Client: The target is an archaeal DUF7436 domain-containing protein.

Target sequence: MYVKHYNESQEELLVNDFINENTIKVLPMASSLFNGIYKALNRGVNVKILWSFEHDTRSLSEDRKKRNLALYEEVLNKLEDLYGLSTQIDELEMKFIHKRIPTNYDIFDKKRVFIKLQNPLKPSQIFACMNVLDINLAEKLREKFSQTWLFEAIKRKK

Starting minibinder: GDDDDDDPSSSDKLLDEIFKLLQVKDEILAKFSNDDYKNKFASQFSQMFLFLRDLLDDDDDPDPDSSDHYVDVYFFFFDDDDDDDVP

This is the structural model for those sequences.
Amino acid sequence: MYVKHYNESQEELLVNDFINENTIKVLPMASSLFNGIYKALNRGVNVKILWSFEHDTRSLSEDRKKRNLALYEEVLNKLEDLYGLSTQIDELEMKFIHKRIPTNYDIFDKKRVFIKLQNPLKPSQIFACMNVLDINLAEKLREKFSQTWLFEAIKRKK
Amino acid sequence: GDDDDDDPSSSDKLLDEIFKLLQVKDEILAKFSNDDYKNKFASQFSQMFLFLRDLLDDDDDPDPDSSDHYVDVYFFFFDDDDDDDVP
Repeated sequence: MYVKHYNESQEELLVNDFINENTIKVLPMASSLFNGIYKALNRGVNVKILWSFEHDTRSLSEDRKKRNLALYEEVLNKLEDLYGLSTQIDELEMKFIHKRIPTNYDIFDKKRVFIKLQNPLKPSQIFACMNVLDINLAEKLREKFSQTWLFEAIKRKK
Repeated sequence: GDDDDDDPSSSDKLLDEIFKLLQVKDEILAKFSNDDYKNKFASQFSQMFLFLRDLLDDDDDPDPDSSDHYVDVYFFFFDDDDDDDVP
């Protein structure tokens, strides 16, 4: 079961997901994922969630940046309300970027990668998942995640 | 010797597994009657493949035999937006 690996994580979970105009409506339907993340946090697992946006923003206007921030803040509020995923949890960090990351992937404990293909009409539904245990892939993706996290991603201001 | 040249790297093995998913993709797409849905899925898969290929293109020759390797694919059962999956 895909969800069992969230329940079995012990050290680190890196999550790459995205936001579109349907995300707020479908977050209640992703309970298995976010409850799994909450349980991992209760075990002391460090969790980083990097949020991107589905729309094409190669040339970012200030209006687009403001809308992206508003959507992100709505997602954060909804995650806290539904699943208890608060930015006050020390082990949980969330950031966003204004551009689209091409592939949704999760990295478990520096060695396992889920590459998620989402239903294009309902992005909270995972249509297919490639479960890859491969330390080299996990290392390469973790390096890419870390570069984006450190140099491009934006943390929400209180 | 030519023995090292015949042994694909860990990255090459992974890309081959992903390429095999491209062949399965056509069989899966044939199950959907909605052309817009087919096109969006195909685009997502192509973007995933290109992203992974580019990521692994700079692999500087790690020992491919030193890494555990496992790839599996799940279809139609990884719907984690269903409340029934909550324990």

Consultant: All structures and binding changes here are computed predictions, not laboratory measurements.

Client: How does the binder fare with glycine in place of Tyr70 and isoleucine in place of Asp80? Tyr70, on its strand, packs against target Leu133 and pairs with its backbone; loop residue Asp80 has no lasting contact.

Consultant: Predicted binding is essentially unchanged. Gly70 loses the packing but keeps the backbone hydrogen bond, and Ile80 finds no partner. The ring appears dispensable.

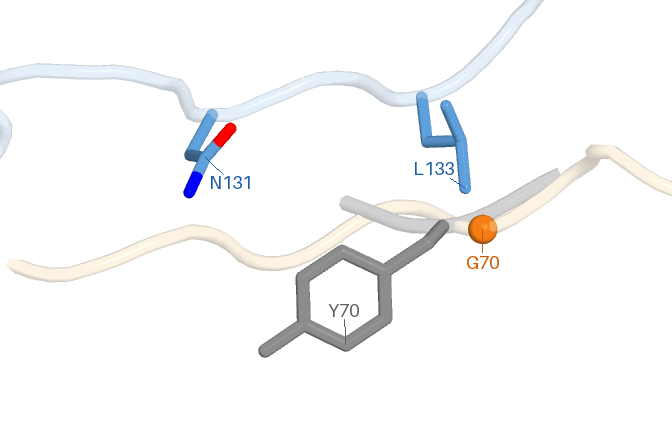
Glycine in place of Tyr70 near target Asn131 and Leu133, with the old side chain gray, the new residue orange and target residues blue. In every panel, a dashed line is a polar contact in that particular model; the discussion ignores those that don't recur across predictions.

Client: Is serine in place of Leu55, with histidine in place of Tyr70, an upgrade? Leu55, on the binder's second helix, rests against target Lys140 and Leu141.

Consultant: No, it's a predicted sideways move, so the starting design remains the reference. Ser55 touches target Lys144 instead, and His70 keeps only the backbone bond, which may be what matters there.

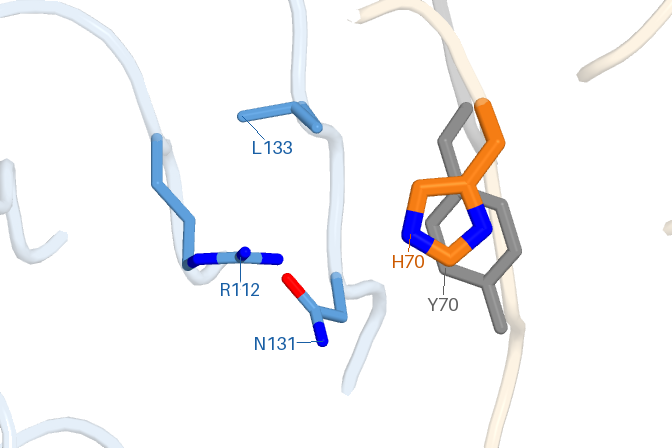
Histidine in place of Tyr70, near target Arg112, Asn131 and Leu133.

Client: What is the effect of arginine in place of Gln44 and tyrosine in place of Asp80? Gln44, on the second helix, touches target Leu117 and hydrogen-bonds to the backbone of target Gln118.

Consultant: Positive for predicted affinity, and both enter the reference. Arg44 lies against target Pro120, despite the like charge of target Arg100 nearby, while Tyr80 grazes target Lys122. Binder Phe41 gains contacts with target Asn119 and Leu121. A closer fit to that loop may explain the gain, though neither substitution is isolated.

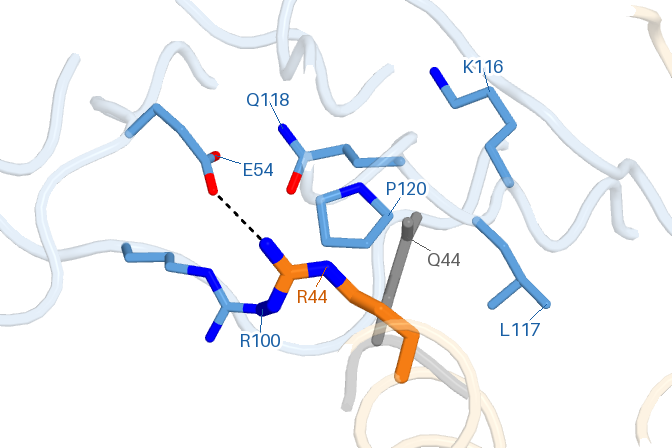
Arginine in place of Gln44, near target Arg100, Leu117, Gln118 and Pro120.

Client: Would binding be better or worse with arginine in place of Phe41, glutamate in place of Asp72 and aspartate in place of Tyr80? Second-helix Phe41 contacts target Asn119, Pro120, Leu121 and Phe127; strand residue Asp72 pairs with target Asn131; Tyr80 skims target Lys122.

Consultant: Far worse, the predictions say, with no reliable binding arrangement. A charge replacing a ring in a largely nonpolar patch is a plausible cause, but the other substitutions may contribute.

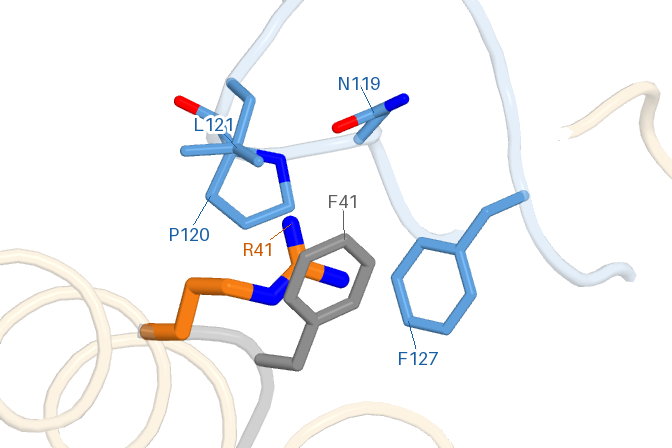
Arginine in place of Phe41, overlaid on the reference pose near target Asn119, Pro120, Leu121 and Phe127.

Client: Is a variant with glutamate in place of both Asp58 and Tyr70 worse than the reference? Loop residue Asp58 has no regular partner, and Tyr70 sits against target Leu133.

Consultant: Yes, it's predicted to be worse. Glu58 forms a salt bridge with target Lys144, and Glu70 retains the Leu133 contacts. Binder Ser11 loses its hydrogen bond to target Asn136, but that also happens harmlessly in the first variant, so the cause is unclear.

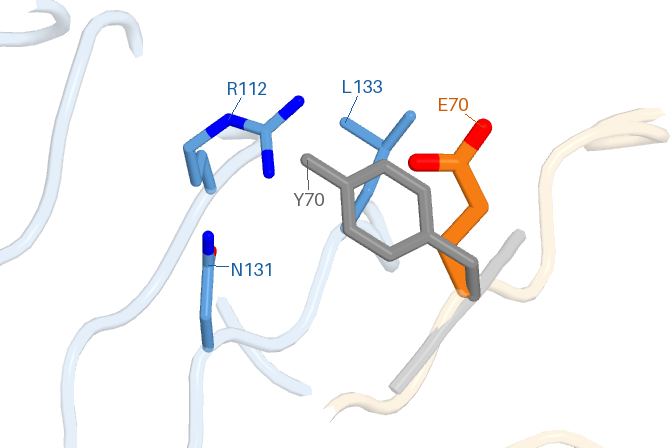
Glutamate in place of Tyr70, near target Arg112, Asn131 and Leu133.

Client: Characterise tryptophan in place of Lys40, with valine in place of both Phe45 and Tyr74. On the second helix, Lys40 touches target Pro120, and Phe45 target Leu117 and Phe127; strand residue Tyr74 pairs with target Cys129.

Consultant: Predicted binding is impaired. The binder shifts, with Trp40 reaching target Glu54 and Gln118. Val74 keeps the pairing, but Val45 loses target Phe127, and binder Phe41 loses target Asn119 and Pro120. The lost aromatic packing may outweigh the additions.

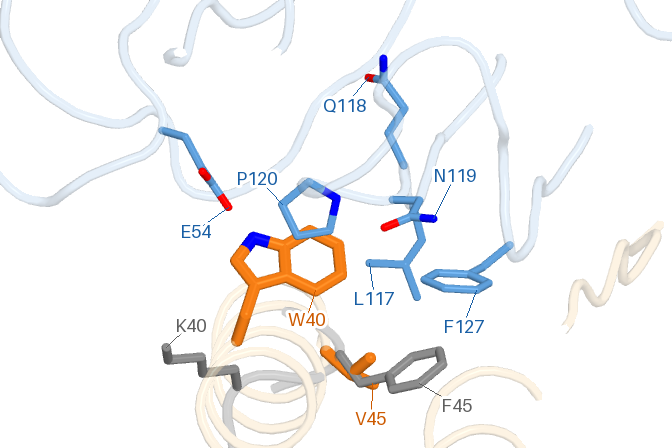
Tryptophan in place of Lys40 and valine in place of Phe45, near target Glu54, Leu117, Pro120 and Phe127, with the old binder overlaid on the new pose.

Client: Is it an upgrade to put arginine in place of Phe41, isoleucine in place of Phe45 and serine in place of Met48? Both rings touch target Phe127; Met48, on the same helix, contacts target Ile115, Leu117 and Met130.

Consultant: No, it's a large predicted downgrade, and the binder cannot be placed confidently. Together these substitutions probably dismantle the helix's hydrophobic face.

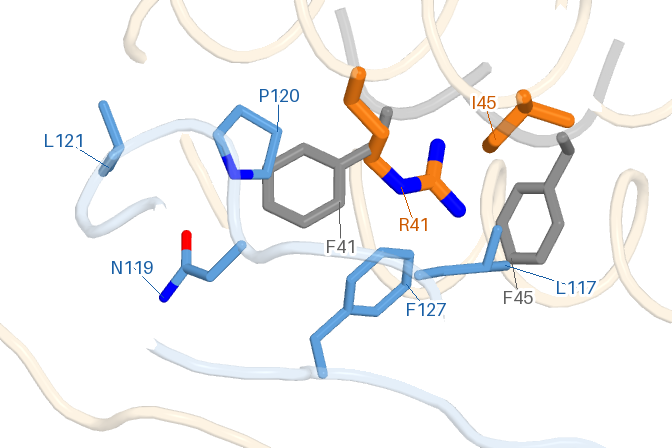
Arginine in place of Phe41 and isoleucine in place of Phe45, near target Leu117, Pro120, Leu121 and Phe127.

Client: How does glutamine in place of Lys25 affect affinity? This first-helix lysine has no lasting target contact.

Consultant: The computed effect is negative, and the pose becomes uncertain. The contacts don't explain why.

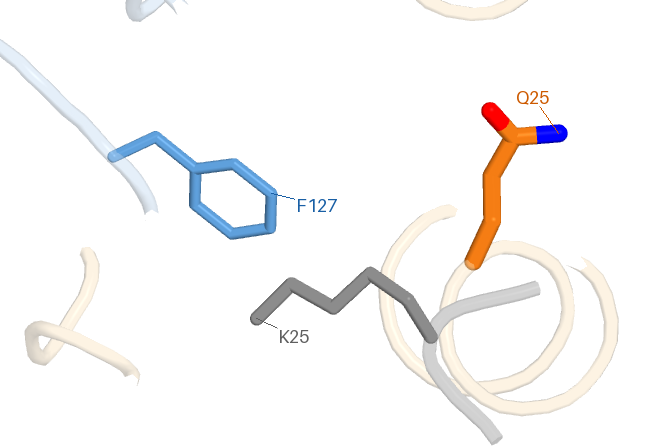
Glutamine in place of Lys25, with target Phe127.

Client: Would glutamate in place of Asp72, the backbone partner of target Asn131, be better or worse alone?

Consultant: Worse, as modelled. The backbone bond survives, but binder Phe41 loses the target's Asn119 to Leu121 loop while binder Tyr37 gains contacts there. The longer side chain may alter the fit indirectly.

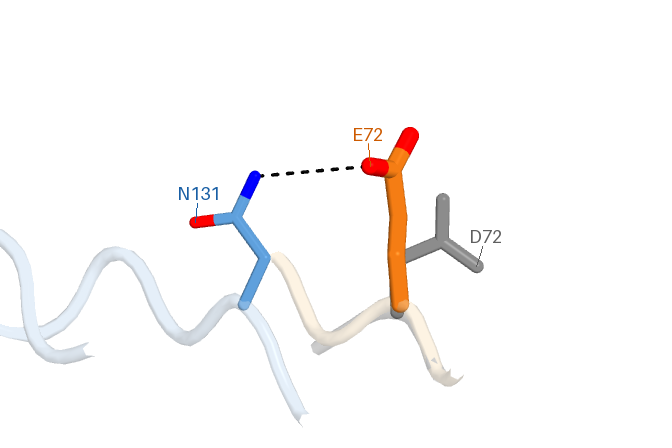
Glutamate in place of Asp72, beside target Asn131.

Client: Is the variant with tyrosine in place of Asp58, glutamate in place of Tyr70 and methionine in place of Tyr74 worse? Asp58 is unengaged, and the old tyrosines pair with target Leu133 and Cys129.

Consultant: No, it's predicted to bind better and becomes the reference. Tyr58 hydrogen-bonds to target Asp134 and packs against target Asn136 and Leu137. Glu70 forms a salt bridge with target Arg112, Met74 touches target Met1, and both keep their backbone bonds. Since Glu70 also appears in a losing variant, the gain may depend on its companions.

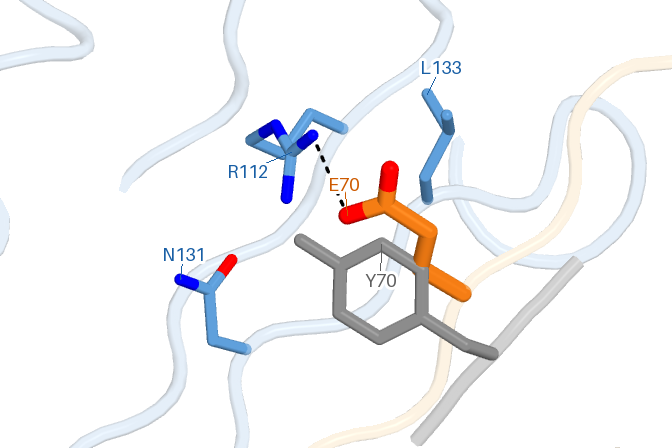
Glutamate in place of Tyr70, with target Arg112, Asn131 and Leu133.

Client: What comes of arginine in place of Phe41, threonine in place of Met48 and leucine in place of His69? Phe41 now touches target Pro120 and Leu121, Met48 target Thr103 and Leu117, and loop residue His69 target Asp134.

Consultant: Predicted binding is severely impaired, leaving no trustworthy pose. Every variant with Arg41 fares this way, suggesting that the patch rejects this charge, though the substitution never appears alone.

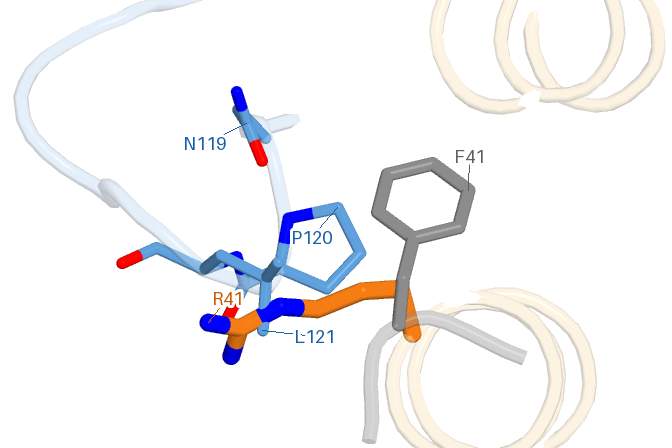
Arginine in place of Phe41, overlaid on the reference pose near target Asn119, Pro120 and Leu121.

Client: Is leucine in place of Ile18 an upgrade? In the reference, this first-helix residue has no persistent contact.

Consultant: Yes, it's a predicted upgrade, and it is carried forward. Leu18 brushes target Leu117 and Met130, and binder Met48 gains target Pro102. Moving the side chain's branch outward may ease helix packing, although such light contacts explain little.

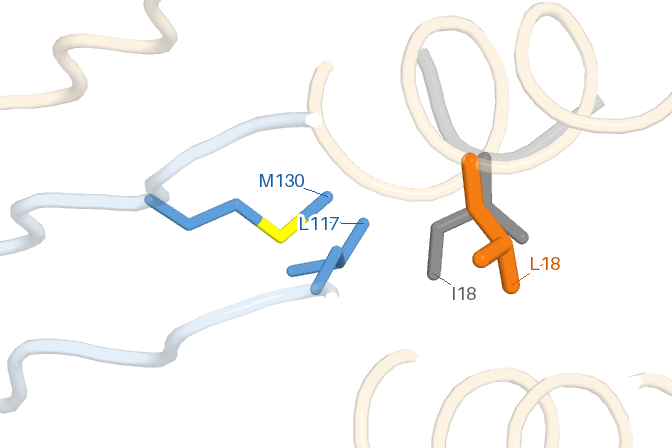
Leucine in place of Ile18, near target Leu117 and Met130.

Client: Is the effect of glutamate in place of Pro87 positive, negative or null? This terminal proline only grazes target Glu54.

Consultant: Effectively null for predicted affinity. Glu87 holds no contact, so the tip probably contributes little.

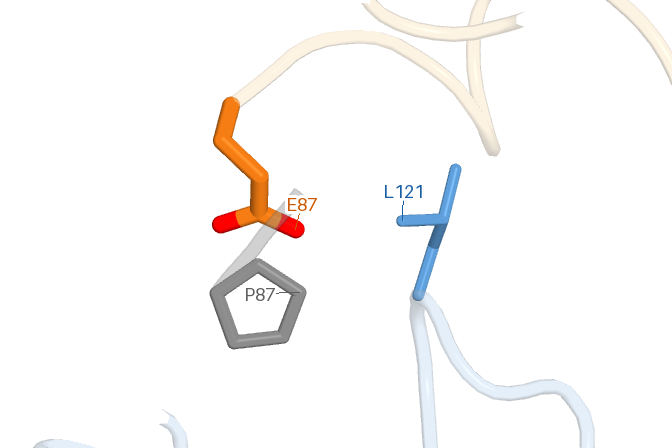
Glutamate in place of Pro87, with target Leu121 and the old binder overlaid on the new pose.

Client: Suppose aspartate goes in place of Val86, a tail residue resting on target Leu121. Is the binder expected to gain or lose affinity?

Consultant: Neither; predicted binding stays about level with the reference. Asp86 hardly reaches that leucine, suggesting the contact is expendable.

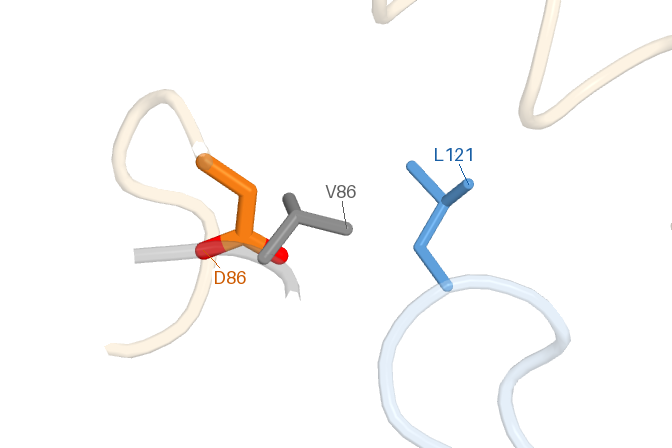
Aspartate in place of Val86, near target Leu121.

Client: Is binding worse with glutamate in place of Asp72 and valine in place of Phe78? Asp72 pairs with target Asn131; Phe78, just past the strand, covers target Gln125, Ile126 and Phe127.

Consultant: Yes, far worse in the predictions. The pose shifts, Glu72 keeps its backbone bond, and Val78 merely skims target Gln125. Glu72 is unfavorable alone in an earlier design, and losing the broad ring probably adds to the cost.

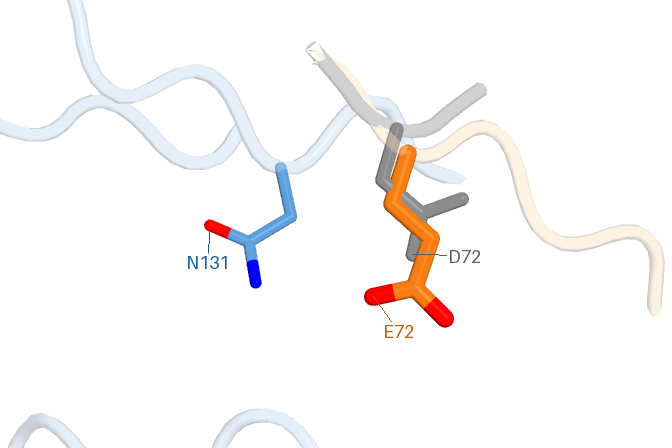
Glutamate in place of Asp72, with target Asn131.

Client: Characterise isoleucine in place of Val71 with aspartate in place of Val86. Strand residue Val71 lightly touches target Asn131 and Val132, and Val86 meets target Leu121.

Consultant: Predicted binding is about the same, so neither is kept. Ile71 makes the same faint contacts and Asp86 has none that lasts; the extra carbon apparently adds little.

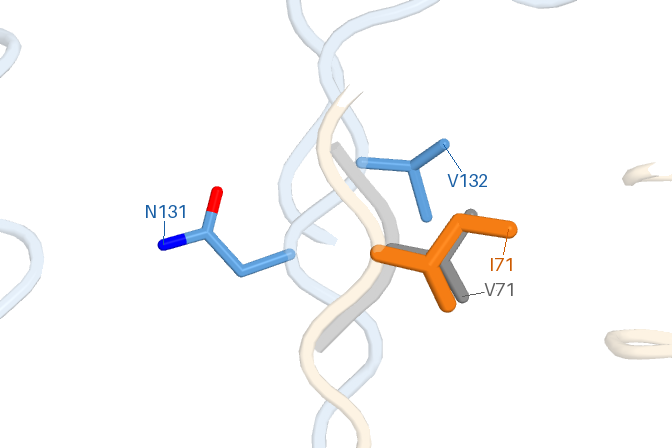
Isoleucine in place of Val71, near target Asn131 and Val132.

Client: Which design comes out best?

Consultant: The one carrying Leu18, Arg44, Tyr58, Glu70, Met74 and Tyr80, which has a confidently modelled interface and is predicted to bind far better than the start.

Its sequence: GDDDDDDPSSSDKLLDELFKLLQVKDEILAKFSNDDYKNKFASRFSQMFLFLRDLLDYDDDPDPDSSDHEVDVMFFFFDYDDDDDVP

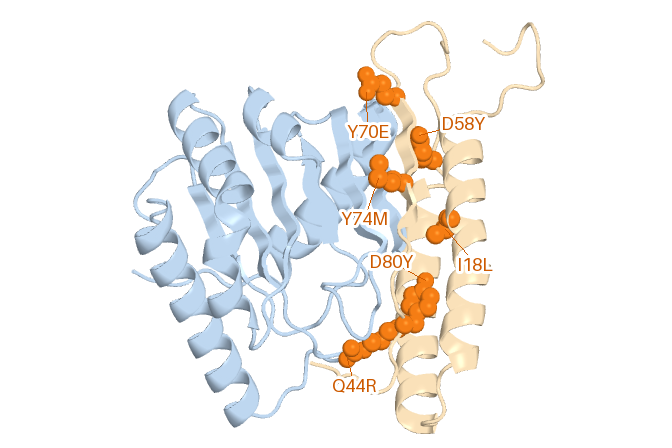
The whole final complex, with the target pale blue, the binder pale orange and side chains that differ from the start as orange spheres.

Client: What does this target want from a binder?

Consultant: The predictions favor a strand whose positions 70, 72, 74 and 76 pair with the backbones of target Leu133, Asn131, Cys129 and Phe127. Beside it, they favor hydrophobic helix faces: binder Leu14, Leu21, Phe41, Phe45 and Met48 cover target Leu117, Pro120, Leu121, Phe127 and Met130, with leucine preferred over isoleucine at 18.

Around that core, the favored combinations place binder Tyr58 against target Asp134, Glu70 near target Arg112, and Arg44 where it ultimately forms a salt bridge with target Asp56. Binder position 70 and the tail's tip tolerate variety. The predictions argue against Glu72 and Gln25, and against combinations that put arginine at 41, make 48 small and polar, or shrink the rings at 45 or 78.